Q: A proline wedged between glutamates stands out in this site on a threonyl-tRNA synthetase editing domain-containing protein from unclassified Candidatus Bathyarchaeota. We start from these sequences.

Target: MVRISHGKLWPSWQLPPARLTRLPWAVRVKRLSTSHLRRWALRLLLIHASRFWWRIRGPARGLAVKDDPEPEEADLKDVVVCFTAVEKGDGVFHAELVNKAKGEVLKFAERIGCRRVVVYPYAHLSTELARPETALVVLKAFEEALRAEGLVVIRSPFGYYKEFLLHCKGHPLSEAFREIRP

Nanobody: QVQLQESGGGLVQAGGSLRLSCTASGRTLGYYSVGWFRQAPGKDREFVAAIGLSGSDTDNAGSVKGRFTISRDNAKNTVYLQMNSLKPEDTAVYYCAAIAGFYGTSEDEYKYWGQGTQVTVSS

Folding the sequences together gives this model.
């Protein structure tokens, strides 16, 4: 989430020419200038699910890099589903971002008492996606980092269209969105 | 698709040992949990042991606890069931089964099944 830049909103009658006057409303509430608004991020949507099922339907069109399609299908109970988008940016921060994302998943998992996690690639969380090669490297590193903390982890294959069913448990702590920046 | 093949069954005297193997082909077992089930003549198939993705997360049925040990070697794409202190009551066809993700103790949770291997324990 872009934060209010210096806590200031622009009144409409003072707005400069179109590019500056068209800063997004979210930036008006939590604003930064365009020259420094975007940093490379991981976006996570965490859902505590009673059931999560997916099945691969076919390869995503136009992707040069993708996982082996294994497992093609999984039907999981009582799991944290971590919908994950990898945004474009400077690759120097991969390890830092993965470490911070790991921390957020650990906190969520501990609060709800669930040690089973799915890393699920989910491009729809972002309009600023990393190249597929970068995304896959980060997703694999994230999976490994979570396992190193003693979580039981499966990663859904990157680069495929999938069916899925999700039954969110719906308790007050069952959903969280996180934007992870360096 | 995962294809599973059991081996290592046979005839053994009570008190003896056998090591069953479950070897996968077509796909790697790296994202699959594996369970062993057995079916004695005239009885329903029952859970014996299961092993998770990491290899350290295991569960055994009470009737075999302390006697059977499940392990996995992902490099060989194989899961093992070491059966010690065998009793005539352990006589059954032993099946390995696989599921993507996390294991359970109910046979209906498992999608892929081997053909089975006979274990006969004589008194």
């Amino acid at each position: 989430m872009v934060r209010i830049s210096h806590g200031k909103l622009w009144p409409s009658w003072q707005l400069p020419p179109a590019r500056l006057t068209r800063l997004p409303w979210a930036v008006r509430v939590k604003r930064l200038s365009t020259s420094h608004l975007r940093r490379w991020a991981l976006r996570l949507l965490l859902i505590h699910a009673s059931r999560f099922w997916w099945r691969i339907r076919g390869p995503a069109r136009g992707l040069a890099v993708k996982d082996d399609p294994e497992p093609e299908e999984a039907d999981l109970k009582d799991v944290v589903v971590c919908f994950t988008a990898v945004e474009k940016g400077d690759g120097v921060f991969h390890a830092e971002l993965v470490n911070k994302a790991k921390g957020e998943v650990l906190k969520f998992a501990e609060r709800i008492g669930c040690r089973r996690v799915v890393v699920y690639p989910y491009a729809h969380l972002s309009t600023e996606l990393a190249r597929p090669e970068t995304a896959l490297v980060v997703l694999k590193a994230f999976e490994e980092a979570l396992r190193a903390e003693g979580l039981v982890v499966i990663r859904s294959p990157f680069g495929y269209y999938k069916e899925f069913l999700l039954h969110c448990k719906g308790h007050p702590l069952s959903e969280a969105f996180r934007e992870i920046r360096p | 698709q995962v294809q599973l093949q059991e081996s290592g069954g046979g005839l053994v005297q009570a008190g003896g040992s056998l090591r069953l193997s479950c070897t996968a082909s077509g796909r790697t077992l790296g994202y699959y949990s594996v369970g062993w089930f057995r079916q004695a003549p005239g009885k329903d198939r029952e859970f014996v042991a299961a092993i998770g993705l990491s290899g350290s997360d295991t569960d055994n049925a009470g009737s075999v606890k302390g006697r059977f040990t499940i392990s996995r070697d992902n490099a060989k794409n194989t899961v093992y069931l070491q059966m010690n202190s065998l009793k005539p009551e352990d006589t059954a066809v032993y099946y390995c089964a696989a599921i993507a993700g996390f294991y359970g103790t109910s046979e209906d949770e498992y999608k892929y099944w081997g053909q089975g291997t006979q274990v006969t324990v004589s008194s």

How do they meet?

A: Every structure and binding effect here comes from computation rather than experiment. Numbering runs sequentially along each chain, with no antibody scheme.

That proline is target P71, in a loop between E70 and E72. In the binder's CDR1, R27 forms salt bridges with both glutamates, Y32 hydrogen-bonds to E70, and Y31 lies against P71 and I154 while hydrogen-bonding to E143. In CDR3, A100 touches target P71 and A74, K111 pairs with E73, and F102 rests on the strand residues L76, V79, R116 and V152.

Q: What does Y31I+F102N do to the binder?

A: It is predicted to be neutral, so the starting design remains the incumbent. I31 keeps only target P71. N102 trades the ring's packing for hydrogen bonds to the backbone of target D75 and K77. Binder L53 settles against target V152 and I154, and R27 switches from E72 to D68. These gains may offset the losses.

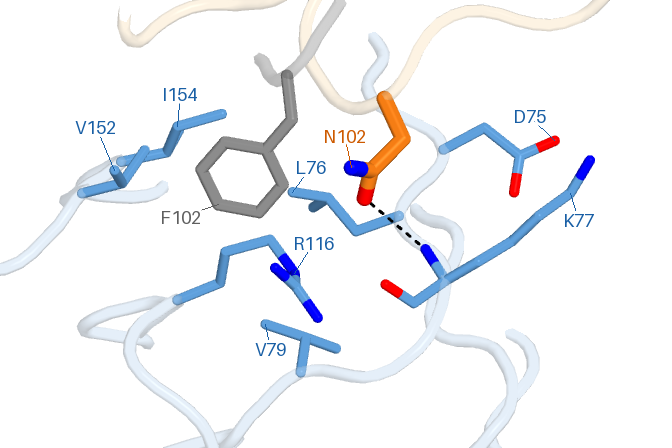
F102N near target D75, L76 and K77, with the old side chain gray, the new one orange and target residues blue. Only one of the repeated predictions is pictured each time, with dashes for its possible hydrogen bonds; some don't hold up in repeat predictions, and the text doesn't count them.

Q: And Y31H+G101I+K111D?

A: It ranks far worse, with no reliable binding pose. Binder K111 paired with target E73, which an aspartate would probably repel. Isoleucine also adds bulk where G101 grazed target L76 and I154, and histidine may not reproduce Y31's contacts.

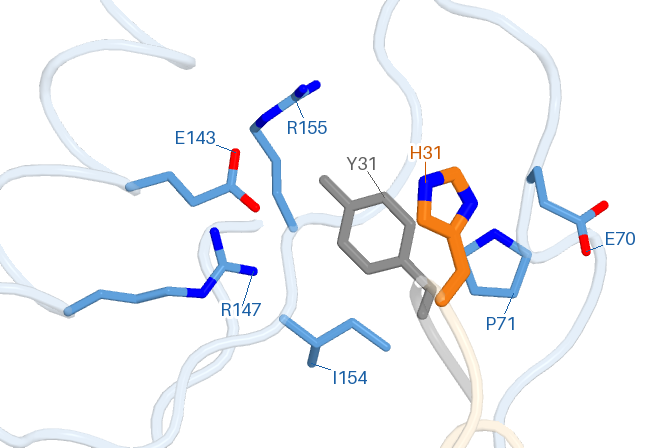
Y31H, laid onto the earlier pose, near target P71, E143 and I154.

Q: How about Y31W+A100G?

A: This pair is expected to reduce affinity sharply, and its placement is uncertain. Both original residues touched target P71. Tryptophan lacks the hydroxyl tyrosine can offer target E143, while glycine removes A100's methyl group and may loosen CDR3.

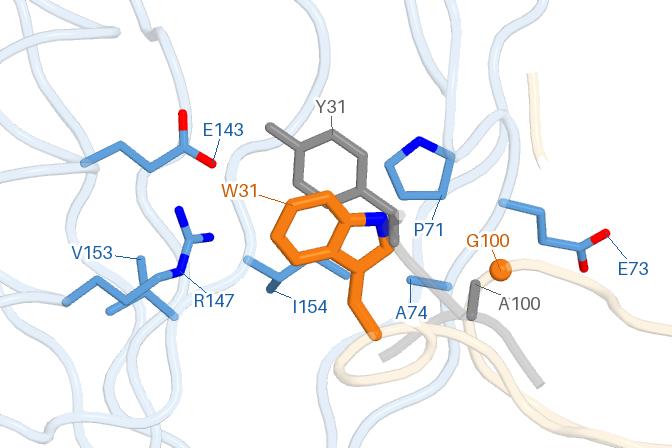
Y31W+A100G near target P71, A74, E143 and I154.

Q: What comes of G30S+G55P+G104E?

A: It ranks far better and becomes the incumbent. None of the three glycines had a stable target contact, and afterward only E104 brushes target K77. Elsewhere, binder E109 gains a salt bridge with K77, and L53 meets target I154. Replacing flexible glycines may steady the loops, but no single mutation can be credited.

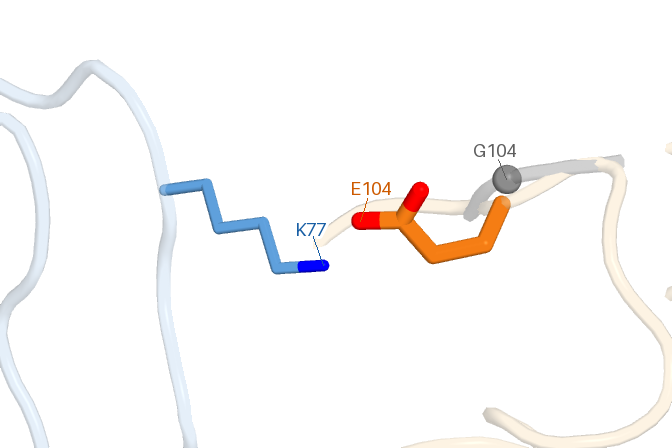
G104E beside target K77.

Q: What about Y31M+Y32F+D57S?

A: The set is predicted to be deleterious, and the pose changes. Both tyrosine hydroxyls disappear, along with the hydrogen bonds to target E143 and E70. M31 lies against target E73 and D75, and F32 has no lasting contact. In CDR2, where D57 skimmed target V152, S57 hydrogen-bonds to the V153 backbone, apparently without compensating.

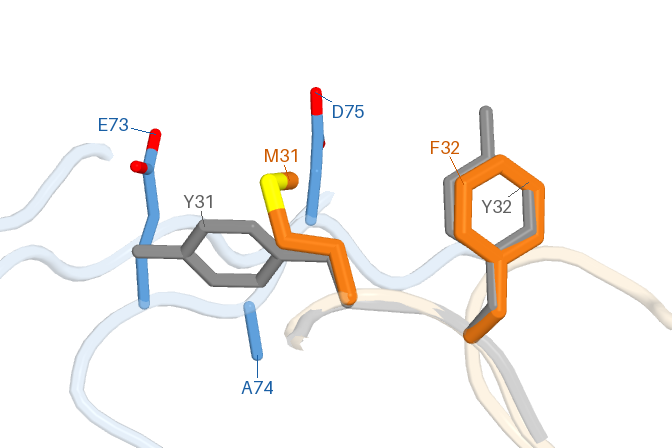
Y31M+Y32F near target E73, A74 and D75, with the old binder laid onto the new pose.

Q: How does T28V+D57G+E104Q compare?

A: It ranks worse. V28 grazes target E70 just as threonine did, while G57 and Q104 lose light contacts with target V152 and K77. Removing a negative charge near that lysine may matter, though such faint contacts explain little.

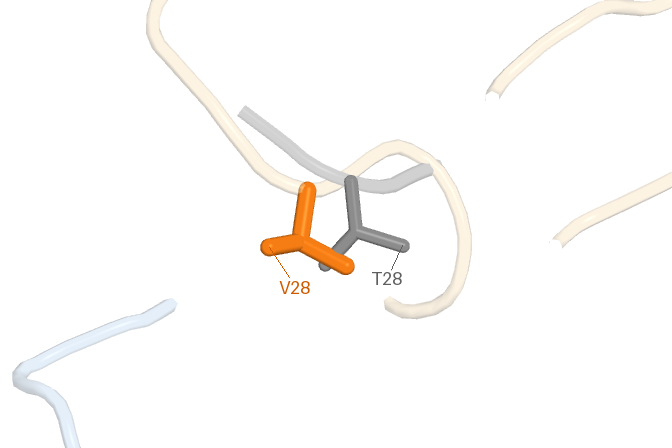
T28V, with no target residue close enough to be drawn.

Q: And Y32R+A100R+G101T?

A: Affinity is expected to drop steeply, and no dependable pose emerges. Arginines might seem suited to an acidic loop, but one replaces Y32's hydrogen bond and packing with target E70, and the other probably crowds P71 and A74. T101 adds bulk too.

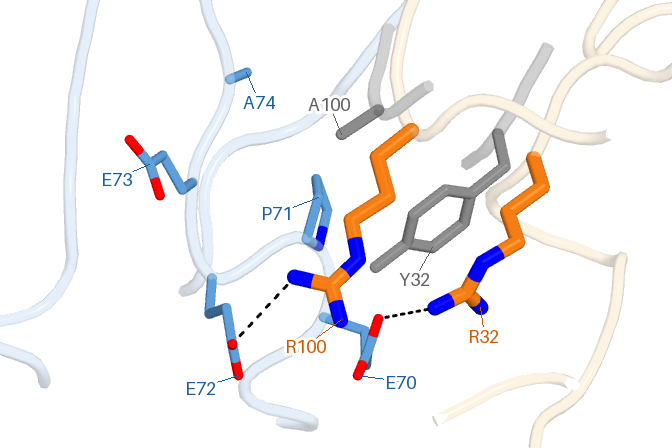
A100R+Y32R along the target's E70 to A74 stretch.

Q: What happens with R27Y+D57R+F102P?

A: It is predicted to be strongly deleterious, leaving the docking unresolved. Tyrosine cannot make R27's salt bridges to target E70 and E72. Proline removes the ring resting on target L76, V79, R116 and V152 and constrains CDR3, while D57R reverses a peripheral charge.

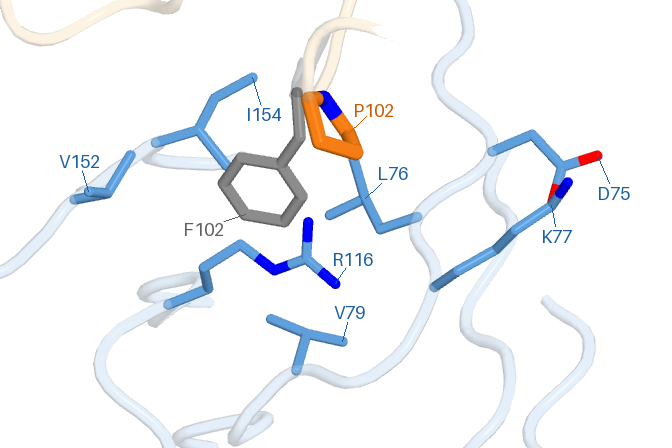
F102P, laid onto the earlier pose, near target L76, V79, R116 and V152.

Q: Where does Y32H+A100K+G101R land?

A: It ranks far below the incumbent, without a trustworthy pose. Long, charged side chains probably fit poorly where alanine and glycine lay against target P71, A74, L76 and I154. Histidine may also fall short of Y32's reach to target E70.

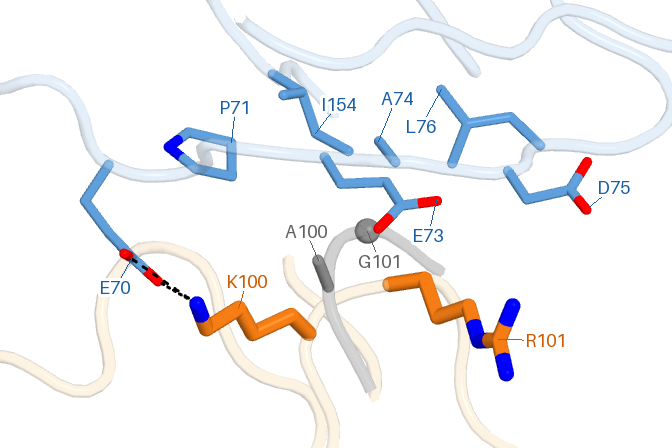
A100K+G101R near target P71, A74, L76 and I154.

Q: What about L53S+A100I+F102E?

A: A large loss of affinity is expected, and the model cannot place the binder with confidence. Binder L53 covered target V152 and I154, with F102 on the adjoining patch. Serine and glutamate strip away that hydrophobic cover, and I100 may crowd target P71.

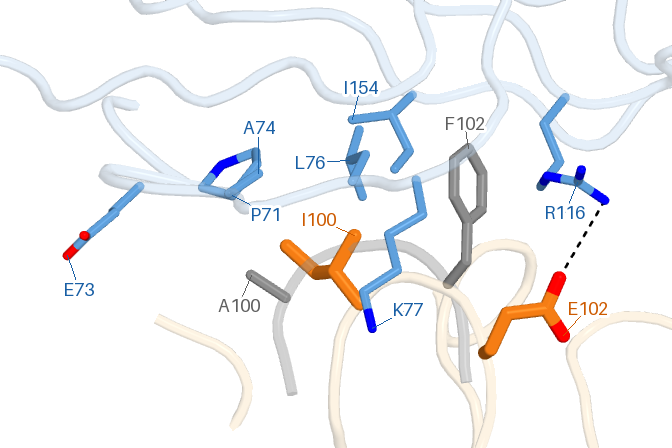
F102E+A100I near target P71, A74, L76 and R116.

Q: And Y31E+Y32K+G101Y?

A: This ranks far worse, with no convincing pose. CDR1 loses both rings that lay against target E70 and P71. E31 would bring negative charge near target E143, and Y101 puts a ring where there was no side chain.

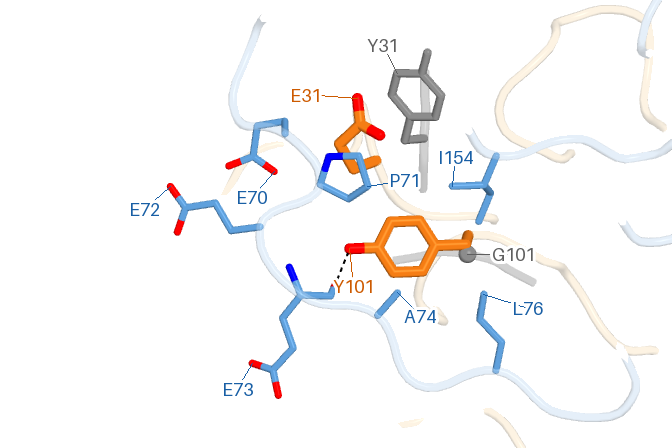
Y31E+G101Y near target E70, P71, L76 and I154.

Q: How does T28R+G101T+E109Q fare?

A: It is predicted to be very deleterious, and the pose is undetermined. Binder T28 only brushed target E70, but neutral glutamine cannot keep E109's salt bridge to target K77. Threonine may also crowd target L76 and I154.

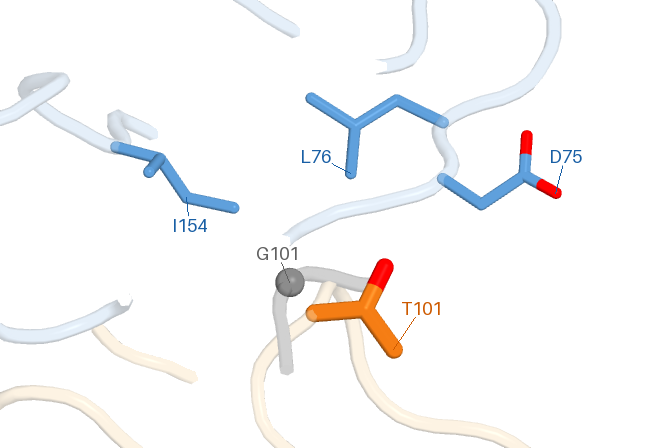
G101T near target D75, L76 and I154.

Q: What does A100W+F102I do?

A: It is expected to reduce affinity greatly, and no credible pose results. Both replacements are hydrophobic, so shape may be the issue. Tryptophan far exceeds the methyl group facing target P71 and A74, and isoleucine lacks F102's broad, flat face.

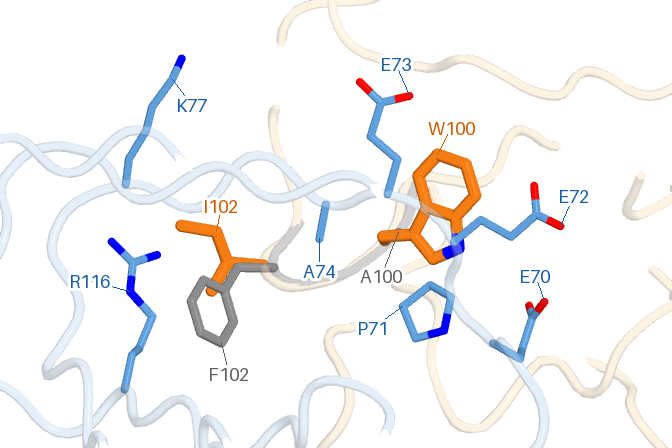
F102I+A100W, laid onto the earlier pose, near target P71, A74 and R116.

Q: And L53M+A100H?

A: The pair ranks much worse. M53 keeps target I154 but loses V152, while H100 keeps target P71 but loses A74. The ring may fit poorly, though these small contact changes hardly explain so large a drop.

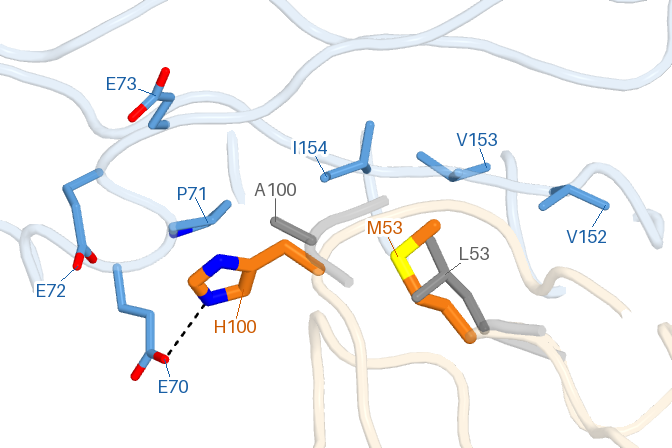
A100H+L53M near target P71, V152 and I154.

Q: What follows from R27Y+A100T?

A: The prediction is deleterious. Y27 still leans on target E70, but the salt bridges to E70 and E72 vanish. T100 preserves alanine's contacts with target P71 and A74, and binder F102 gains target I154, so the lost charge seems the likelier cause.

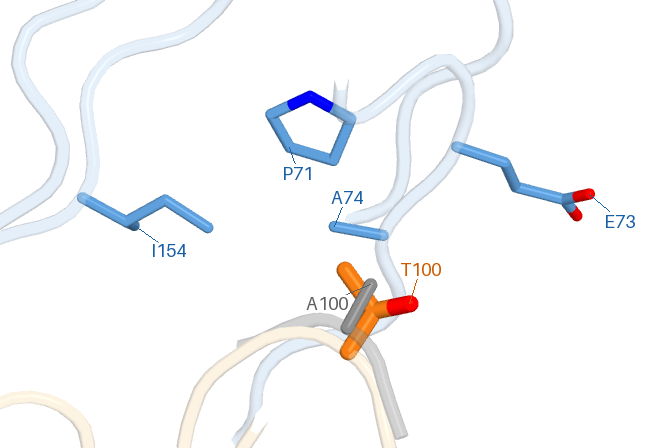
A100T near target P71, A74 and I154.

Q: How about L53I+E109D?

A: It is expected to enhance affinity and becomes the incumbent. I53 keeps target I154 while releasing V152, and the shorter D109 retains the salt bridge to target K77. Nearby, binder F102 reaches target I154, while Y103's backbone hydrogen-bonds to target R116 and E104 forms a salt bridge with it. CDR3 may seat more closely, though the two mutations' effects cannot be separated.

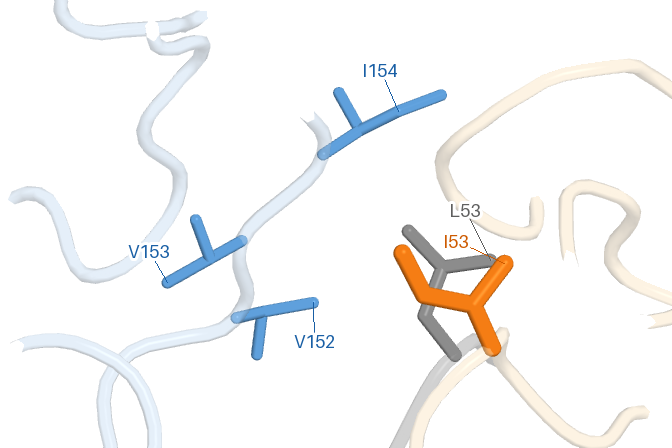
L53I beside target V152, V153 and I154.

Q: Which design is best overall?

A: The one carrying G30S+G55P+G104E and L53I+E109D. It ranks far better than the start and has a confidently predicted interface.

Its sequence: QVQLQESGGGLVQAGGSLRLSCTASGRTLSYYSVGWFRQAPGKDREFVAAIGISPSDTDNAGSVKGRFTISRDNAKNTVYLQMNSLKPEDTAVYYCAAIAGFYETSEDDYKYWGQGTQVTVSS

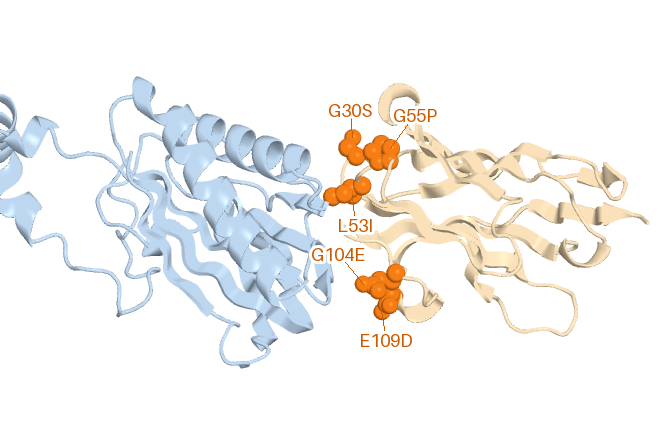
The final complex, with the target pale blue, the binder pale orange and side chains that differ from the start as orange spheres.

Q: What does this target want from a binder?

A: The predictions favor matched charges around a hydrophobic center. Binder R27 and K111 meet the target's acidic E70, E72 and E73, while acidic residues at binder 104 and 109 meet target R116 and K77. Binder Y31 covers target E70 and P71, and Y32 hydrogen-bonds to E70.

In the center, they favor binder F102 over target L76, V79, V152 and I154, with a branched hydrophobic residue at binder 53 against I154. The neutral trial containing N102 suggests that backbone hydrogen bonds may offer an alternative. Small residues suit binder 100 and 101, preferably alanine and glycine, whereas replacing the glycines at 30, 55 and 104 together brings the largest predicted gain.

They disfavor bulk at binder 100 or 101, losing Y32, and removing or reversing the paired charges. Since every trial combines mutations, each single-position preference remains an inference.